The starting design was a nanobody modelled against GX667_01950, a UPF0102 protein from Gammaproteobacteria. Its CDR3 lay along an exposed strand of the target, pairing backbone to backbone, while its framework leaned on a neighboring helical stretch. All structures and binding outcomes described here came from computational prediction, and none was measured.

Target sequence: MTNSITEGRHGESIAQKFLEQQGFSLITQNYYARYGEIDLIMSDEKILIFVEVRVRNNPYYGSAIESITDAKIEKFRQTVELYLQEHPTDLPVRIDVIGIQDSHIPNPEIEWVQNAF

Starting nanobody: QVQLVESGGGLVQAGGSLRLACIASGRTDSIDIMAWFRQAPGKEREFVAAINWSGDSTYYGESVKGRFTISRDNAKNTVYLQMNRLKPEDTAVYFCAALMRYRASPNVTVTQRFWGQGTQVTVSS

Folding the sequences together gives this model.
């Protein structure tokens, strides 16, 4: 088993616990569909968020510009659309990114990019 | 909290120029970065340009470097995109975005993004 797979699952747990501290509750994790996967789907009864979790071992400096330029959006959006077809909602929806730097230390650096796409 | 309204789009011949504007209103005192994106029908949203709201740093997508210039007027809460030597491939809806970045705790940074509704740019051959 590679450390990247284990770090991905650990990063998702860090992101989930962080978002729970912000008032969100988990609806689904690792939603899998034809076009791709959504790491976390969470809600705070006011908004439904679709979360991509990213783990980096390098410093996450300057990440706001890097998050603007990310090229993976198309498959993620298609997967979100499939979920919403299966689970209609009147809540506003949002796509967020959680970046985690150095996920193996006790207080990793977290960047929460709200409304990323 | 932040509302963005784009203007300046329209129809222009190839080789021509347009200047887009994006006016920010609401809680604009926390804006860190203003940016332009574009999206052509059937394509993914593409980064065009960004500028730090308080500094001199500008950033450009590879497809527009040398042709487009982003600038700001903080007194008017406005960012501009000067588009020169326009090509039919520049045809898209252009979206303004604002990024507000703050440190929520010693190890947590939050970036909030706000999007405008977009303005159409059409470049004819």
């Amino acid at each position: 088993m590679t450390n990247s797979i284990t770090e991905g699952r650990h990063g998702e747990s860090i992101a989930q616990k962080f978002l729970e501290q912000q008032g969100f509750s988990l609806i689904t994790q690792n939603y899998y569909a034809r076009y791709g996967e959504i790491d976390l789907i969470m809600s705070d009864e006011k908004i439904l968020i679709f979360v991509e979790v990213r783990v980096r071992n390098n410093p996450y400096y300057g990440s706001a510009i890097e998050s603007i330029t990310d090229a993976k959006i198309e498959k993620f959006r298609q997967t979100v659309e499939l979920y919403l077809q299966e689970h209609p909602t009147d809540l506003p929806v949002r796509i967020d990114v959680i970046g985690i730097q150095d996920s193996h230390i006790p207080n990793p650096e977290i960047e929460w990019v709200q409304n990323a796409f | 909290q932040v509302q963005l309204v784009e203007s300046g789009g329209g129809l222009v011949q190839a080789g021509g120029s347009l200047r887009l504007a994006c006016i920010a209103s609401g809680r604009t005192d926390s804006i860190d970065i203003m940016a332009w994106f574009r999206q052509a029908p059937g394509k993914e949203r593409e980064f065009v340009a960004a500028i730090n709201w308080s500094g001199d740093s500008t950033y450009y997508g590879e497809s527009v470097k040398g042709r487009f210039t982003i600038s700001r007027d903080n007194a008017k809460n406005t960012v501009y995109l000067q588009m020169n030597r326009l090509k039919p491939e520049d045809t898209a809806v252009y979206f303004c975005a604002a990024l507000m970045r703050y440190r929520a705790s010693p190890n947590v940074t939050v970036t909030q993004r706000f999007w405008g509704q977009g303005t159409q740019v059409t470049v004819s051959s």

Residues are numbered sequentially along each chain, without an antibody numbering scheme. Binder residues 107, 109, 111 and 113 made backbone hydrogen bonds along the target's I110 to N115. The binder's I33, F37, F47 and L99 covered the target's A64, I65, I68 and T69, and its R103 formed a salt bridge with target E109.

The first step changed the binder from T to I at position 109 and from R to Y at position 113, and the calculation favored the pair. I109 kept the strand pairing and added packing against target E111. The arginine had hydrogen-bonded to target S67 and the A116 backbone; the tyrosine instead bonded to the target's A64 backbone and added contact with its V113. More hydrophobic packing may have helped, though neither mutation could be credited alone. This became the working design.

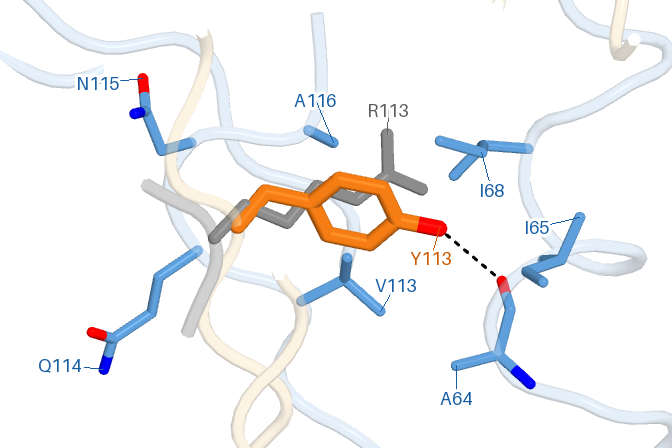
R to Y at position 113 near target A64, I68 and V113, with the old side chain gray, the new one orange and target residues blue. Each close-up shows one of several predicted models, with close polar atoms joined by dashes; the description keeps to bonds found in a majority of the models.

Next came I to N at position 109 with T to S at position 111, a combination the calculation disfavored. The backbone pairing survived, but target E111 lost both the isoleucine's packing and the threonine's hydrogen bond, and binder R103 lost its salt bridge. Both mutations also removed β-branching, which generally suits strands, so either could have been responsible.

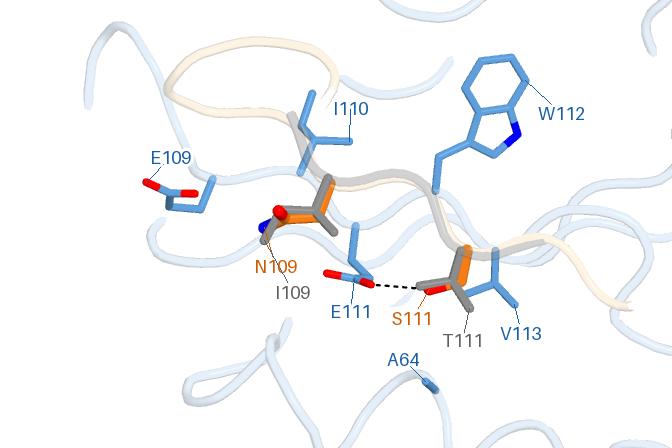
I to N at position 109 and T to S at position 111, beside the target strand from E109 to V113.

With N to R at position 107, the calculation showed no preference. The asparagine's hydrogen bond to the target's P108 backbone gave way to one with the target's N107 backbone, plus packing on that residue and E109. This looked like an even trade, and the asparagine stayed.

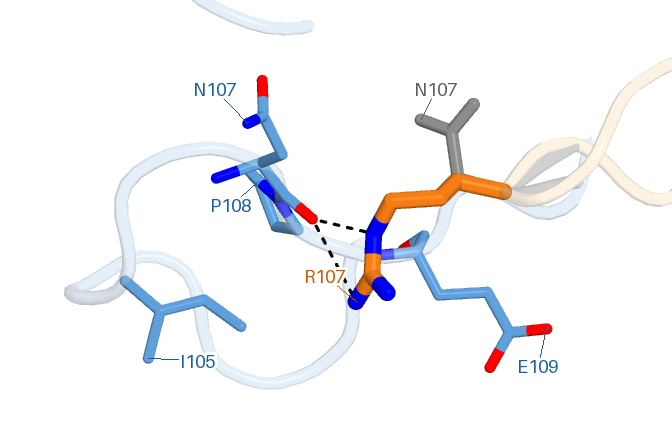
N to R at position 107, with target N107, P108 and E109.

A to V at position 50, together with L to W at position 99, was disfavored. The alanine had only grazed target I65, and the valine found no stable contact. The tryptophan lay on target I65 and I68, where the leucine had rested on A64. Added bulk may have fitted this surface poorly, but the two mutations were not separated.

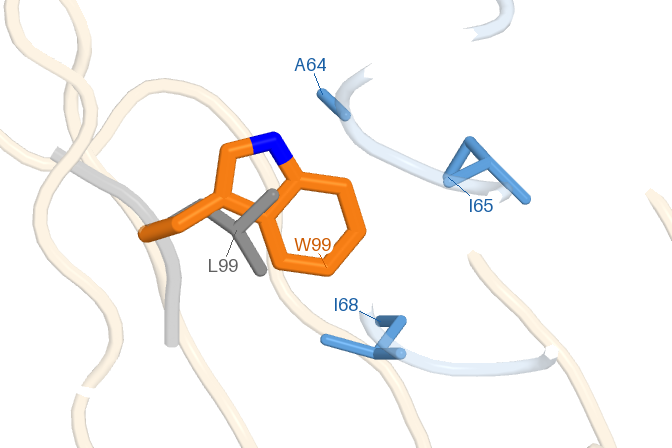
L to W at position 99, facing target A64, I65 and I68.

The calculation favored the following step, Y to V at position 113. Valine gave up the ring's packing and its hydrogen bond to target A64, retaining only the backbone bonds to target Q114 and N115. Elsewhere, binder F37 gained contact with target T69 and binder L99 with target I68, although binder V110 left target W112. A compact, strand-friendly residue plausibly let the nanobody settle better against the helix. The working design now carried I109 and V113.

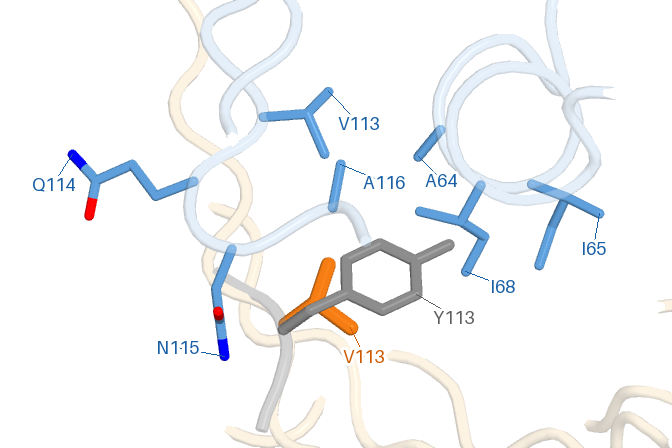
Y to V at position 113, among target A64, I68, V113 and N115.

T to K at position 111 was disfavored. The lysine formed a salt bridge with target E111 and a hydrogen bond to target S67, but binder R101 lost its own salt bridge to that glutamate and binder I109 lost its packing there. The new charge seems to have displaced existing partners.

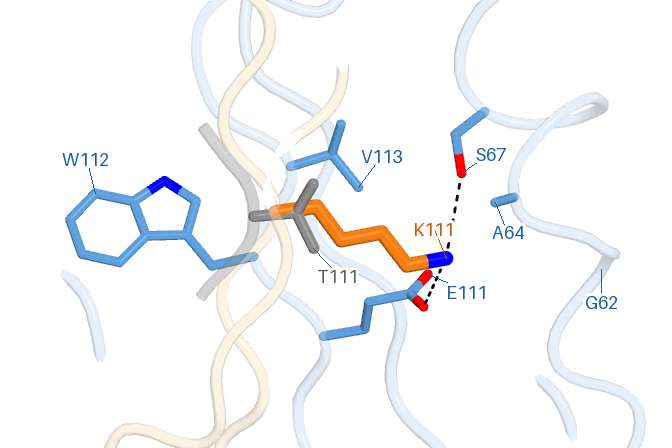
T to K at position 111, near target S67, E111 and V113.

Shortening I to V at position 109 left the prediction essentially unchanged. Packing on target E111 disappeared while the backbone bonds to target I110 and W112 held, suggesting that this packing mattered little by itself. Isoleucine was retained.

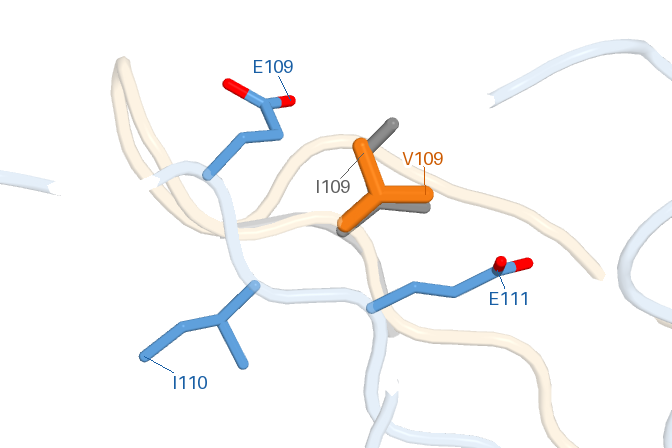
I to V at position 109, alongside target E109, I110 and E111.

V to F at position 113 was disfavored by the calculation. The ring added packing against the target's A64, I68, V113, N115 and A116, yet binder F37 lost target T69. As with tyrosine, a bulky residue made more local contacts, apparently at the expense of the wider fit.

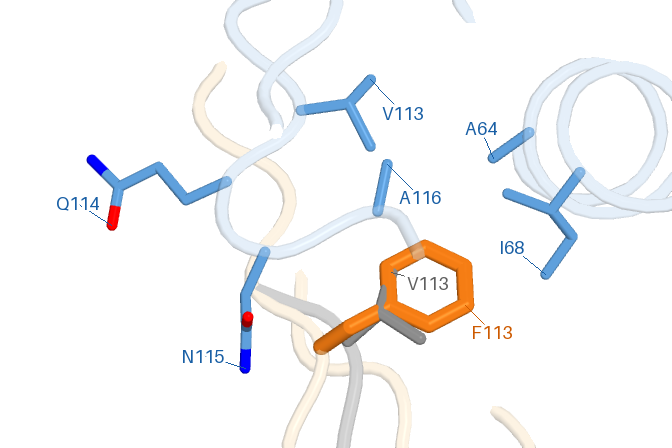
V to F at position 113, surrounded by target A64, I68, V113, N115 and A116.

The calculation was indifferent to N to V at position 107. The side-chain hydrogen bond to target P108 went, and the backbone bond to target I110 remained. The former appeared dispensable, but there was no gain to carry forward.

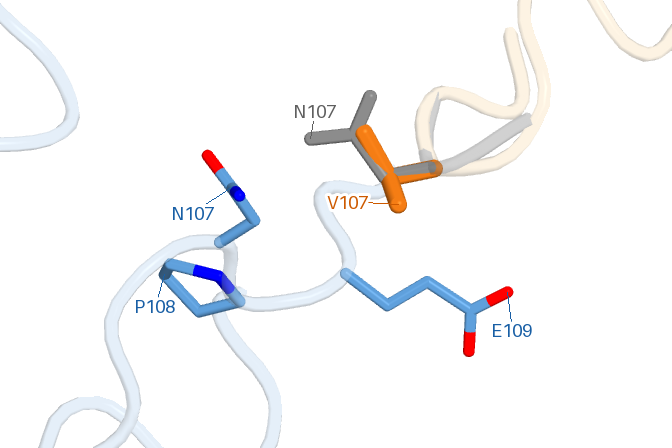
N to V at position 107, next to target N107, P108 and E109.

I to L at position 109 also came out level. Leucine reproduced the isoleucine's backbone bonds and its packing on target E111, so β-branching did not seem essential here. The working design kept I109.

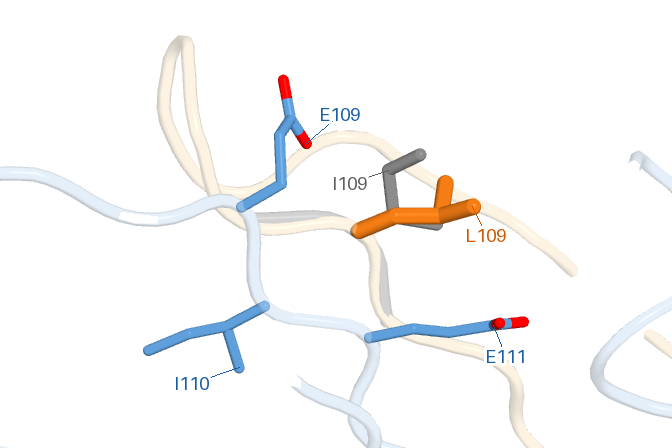
I to L at position 109, opposite target E109, I110 and E111.

The step from V to D at position 113 was strongly disfavored. The aspartate lost the backbone bonds to target Q114 and N115 and only brushed its surroundings. Binder W115 also lost its hydrogen bond to target N115, and binder F37 its contact with target T69. A poor strand former that placed a charge near target I68 and V113 probably loosened this end of the pairing.

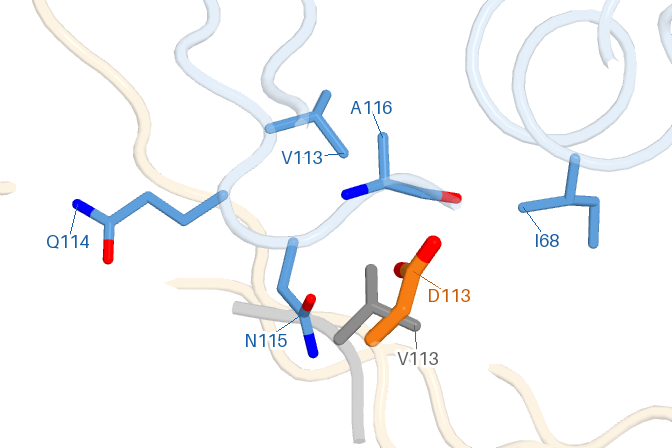
V to D at position 113, near target I68 and V113 to A116.

N to L at position 107 was neither favored nor disfavored, and was not kept. Leucine exchanged the hydrogen bond to target P108 for packing on target N107 and E109, and binder R45 picked up target F117. Again the backbone bond persisted, whatever the side chain.

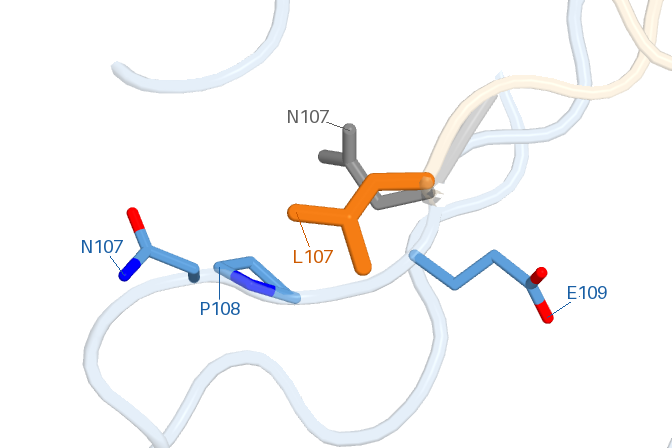
N to L at position 107, beside target N107, P108 and E109.

Changing T to V at position 111 made no appreciable difference. Valine could not hydrogen-bond to the side chain of target E111, but packed on it and on target A64 while keeping contact with target V113. The shared shape seemed to matter more than the hydroxyl, and threonine stayed.

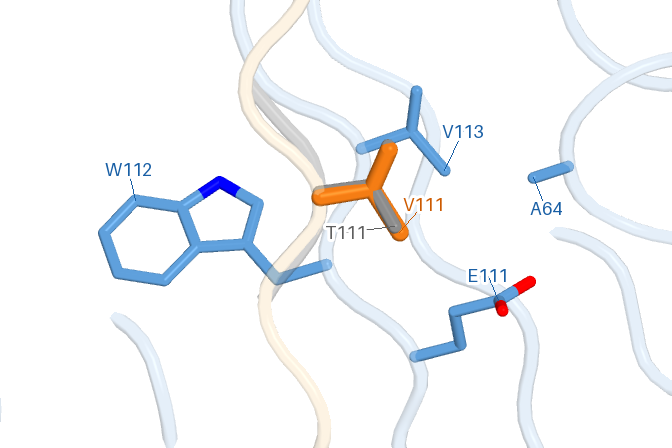
T to V at position 111, with target A64, E111 and V113.

The calculation disfavored V to T at position 113. Threonine preserved the backbone pairing and even added a hydrogen bond to the target's Q114 backbone and packing on its N115. The contacts did not explain the result, though a hydroxyl may be costly to bury in this largely nonpolar spot.

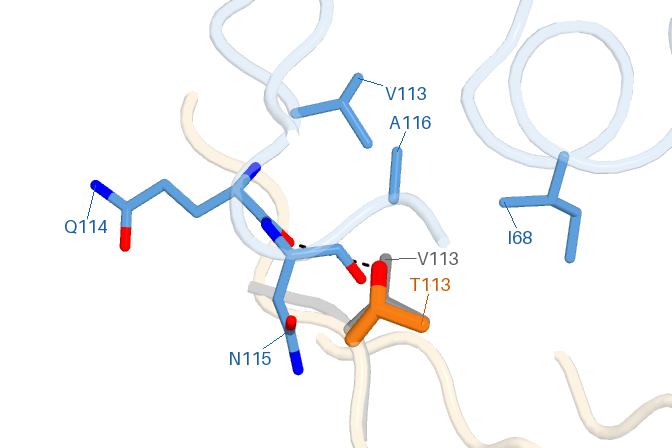
V to T at position 113, near target I68, V113, Q114 and N115.

L to I at position 99 proved neutral in the calculation. The leucine's packing on target A64 and I68 thinned to glancing contact, so the precise fit appeared to have some latitude. Leucine was kept.

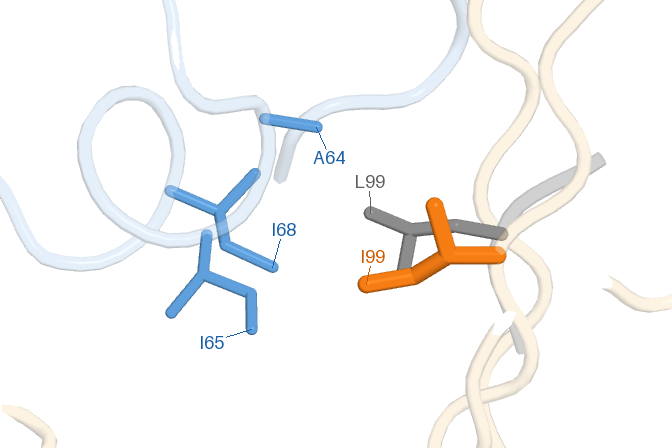
L to I at position 99, against target A64, I65 and I68.

D to S at position 29 and D to G at position 56 together left the outcome about the same. Neither position, in CDR1 and CDR2 respectively, held a stable contact with the target before or after, which probably explained the lack of effect. Both aspartates remained.

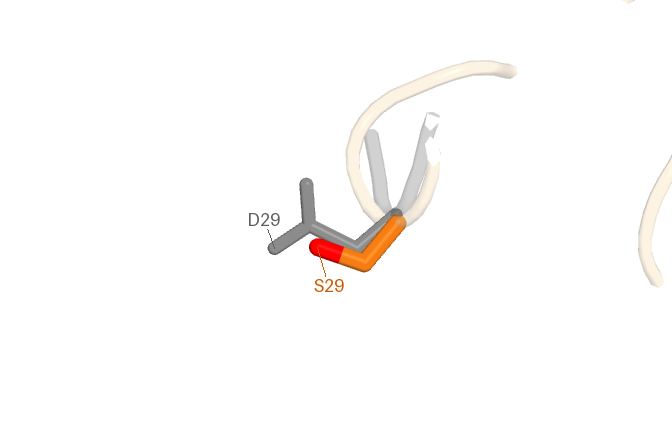
D to S at position 29, with no target residue close enough to be drawn.

L to G at position 99, combined with R to Y at position 101, was strongly disfavored. The mutations removed the leucine that covered target A64 and I68 and the arginine that paired with target E111. The model could no longer place the nanobody reliably, so no new contacts could be read, nor the loss assigned to one mutation.

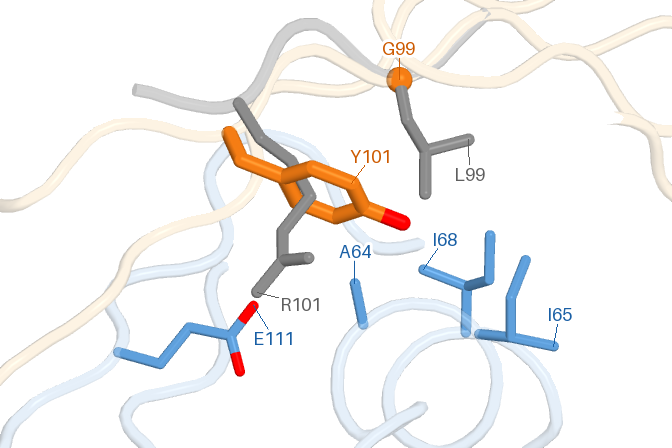
L to G at position 99 and R to Y at position 101, overlaid on the earlier design's pose with target A64, I65, I68 and E111.

The best design overall differed from the start by T to I at position 109 and R to V at position 113. The calculation strongly favored it over the starting nanobody, although its predicted interface was only moderately confident.

Final nanobody: QVQLVESGGGLVQAGGSLRLACIASGRTDSIDIMAWFRQAPGKEREFVAAINWSGDSTYYGESVKGRFTISRDNAKNTVYLQMNRLKPEDTAVYFCAALMRYRASPNVIVTQVFWGQGTQVTVSS

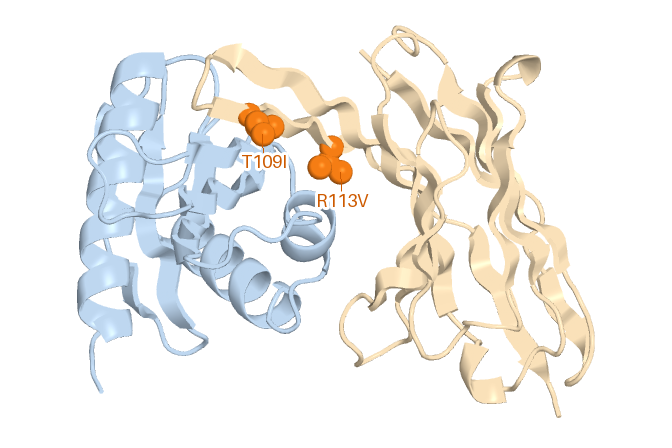
The whole final complex, with the target pale blue, the binder pale orange and the side chains that differ from the start as orange spheres.

For this target, the predictions favor a CDR3 that pairs with the I110 to N115 backbone while binder F37, F47 and L99 cover the hydrophobic surface around target A64, I65 and I68. Binder position 113 was the most discriminating, preferring small, nonpolar valine to aromatic rings, threonine and especially aspartate. Position 111 suited a compact β-branched residue, T or V, and position 109 accepted I, V or L, while position 107 tolerated every side chain tried. The results also support keeping L or I at position 99, along with R101 and R103 facing target E111 and E109, though neither arginine was tested alone. The things to avoid are bulk or polarity at 113, a lysine at 111 competing for an already paired glutamate, and removing L99 and R101 together.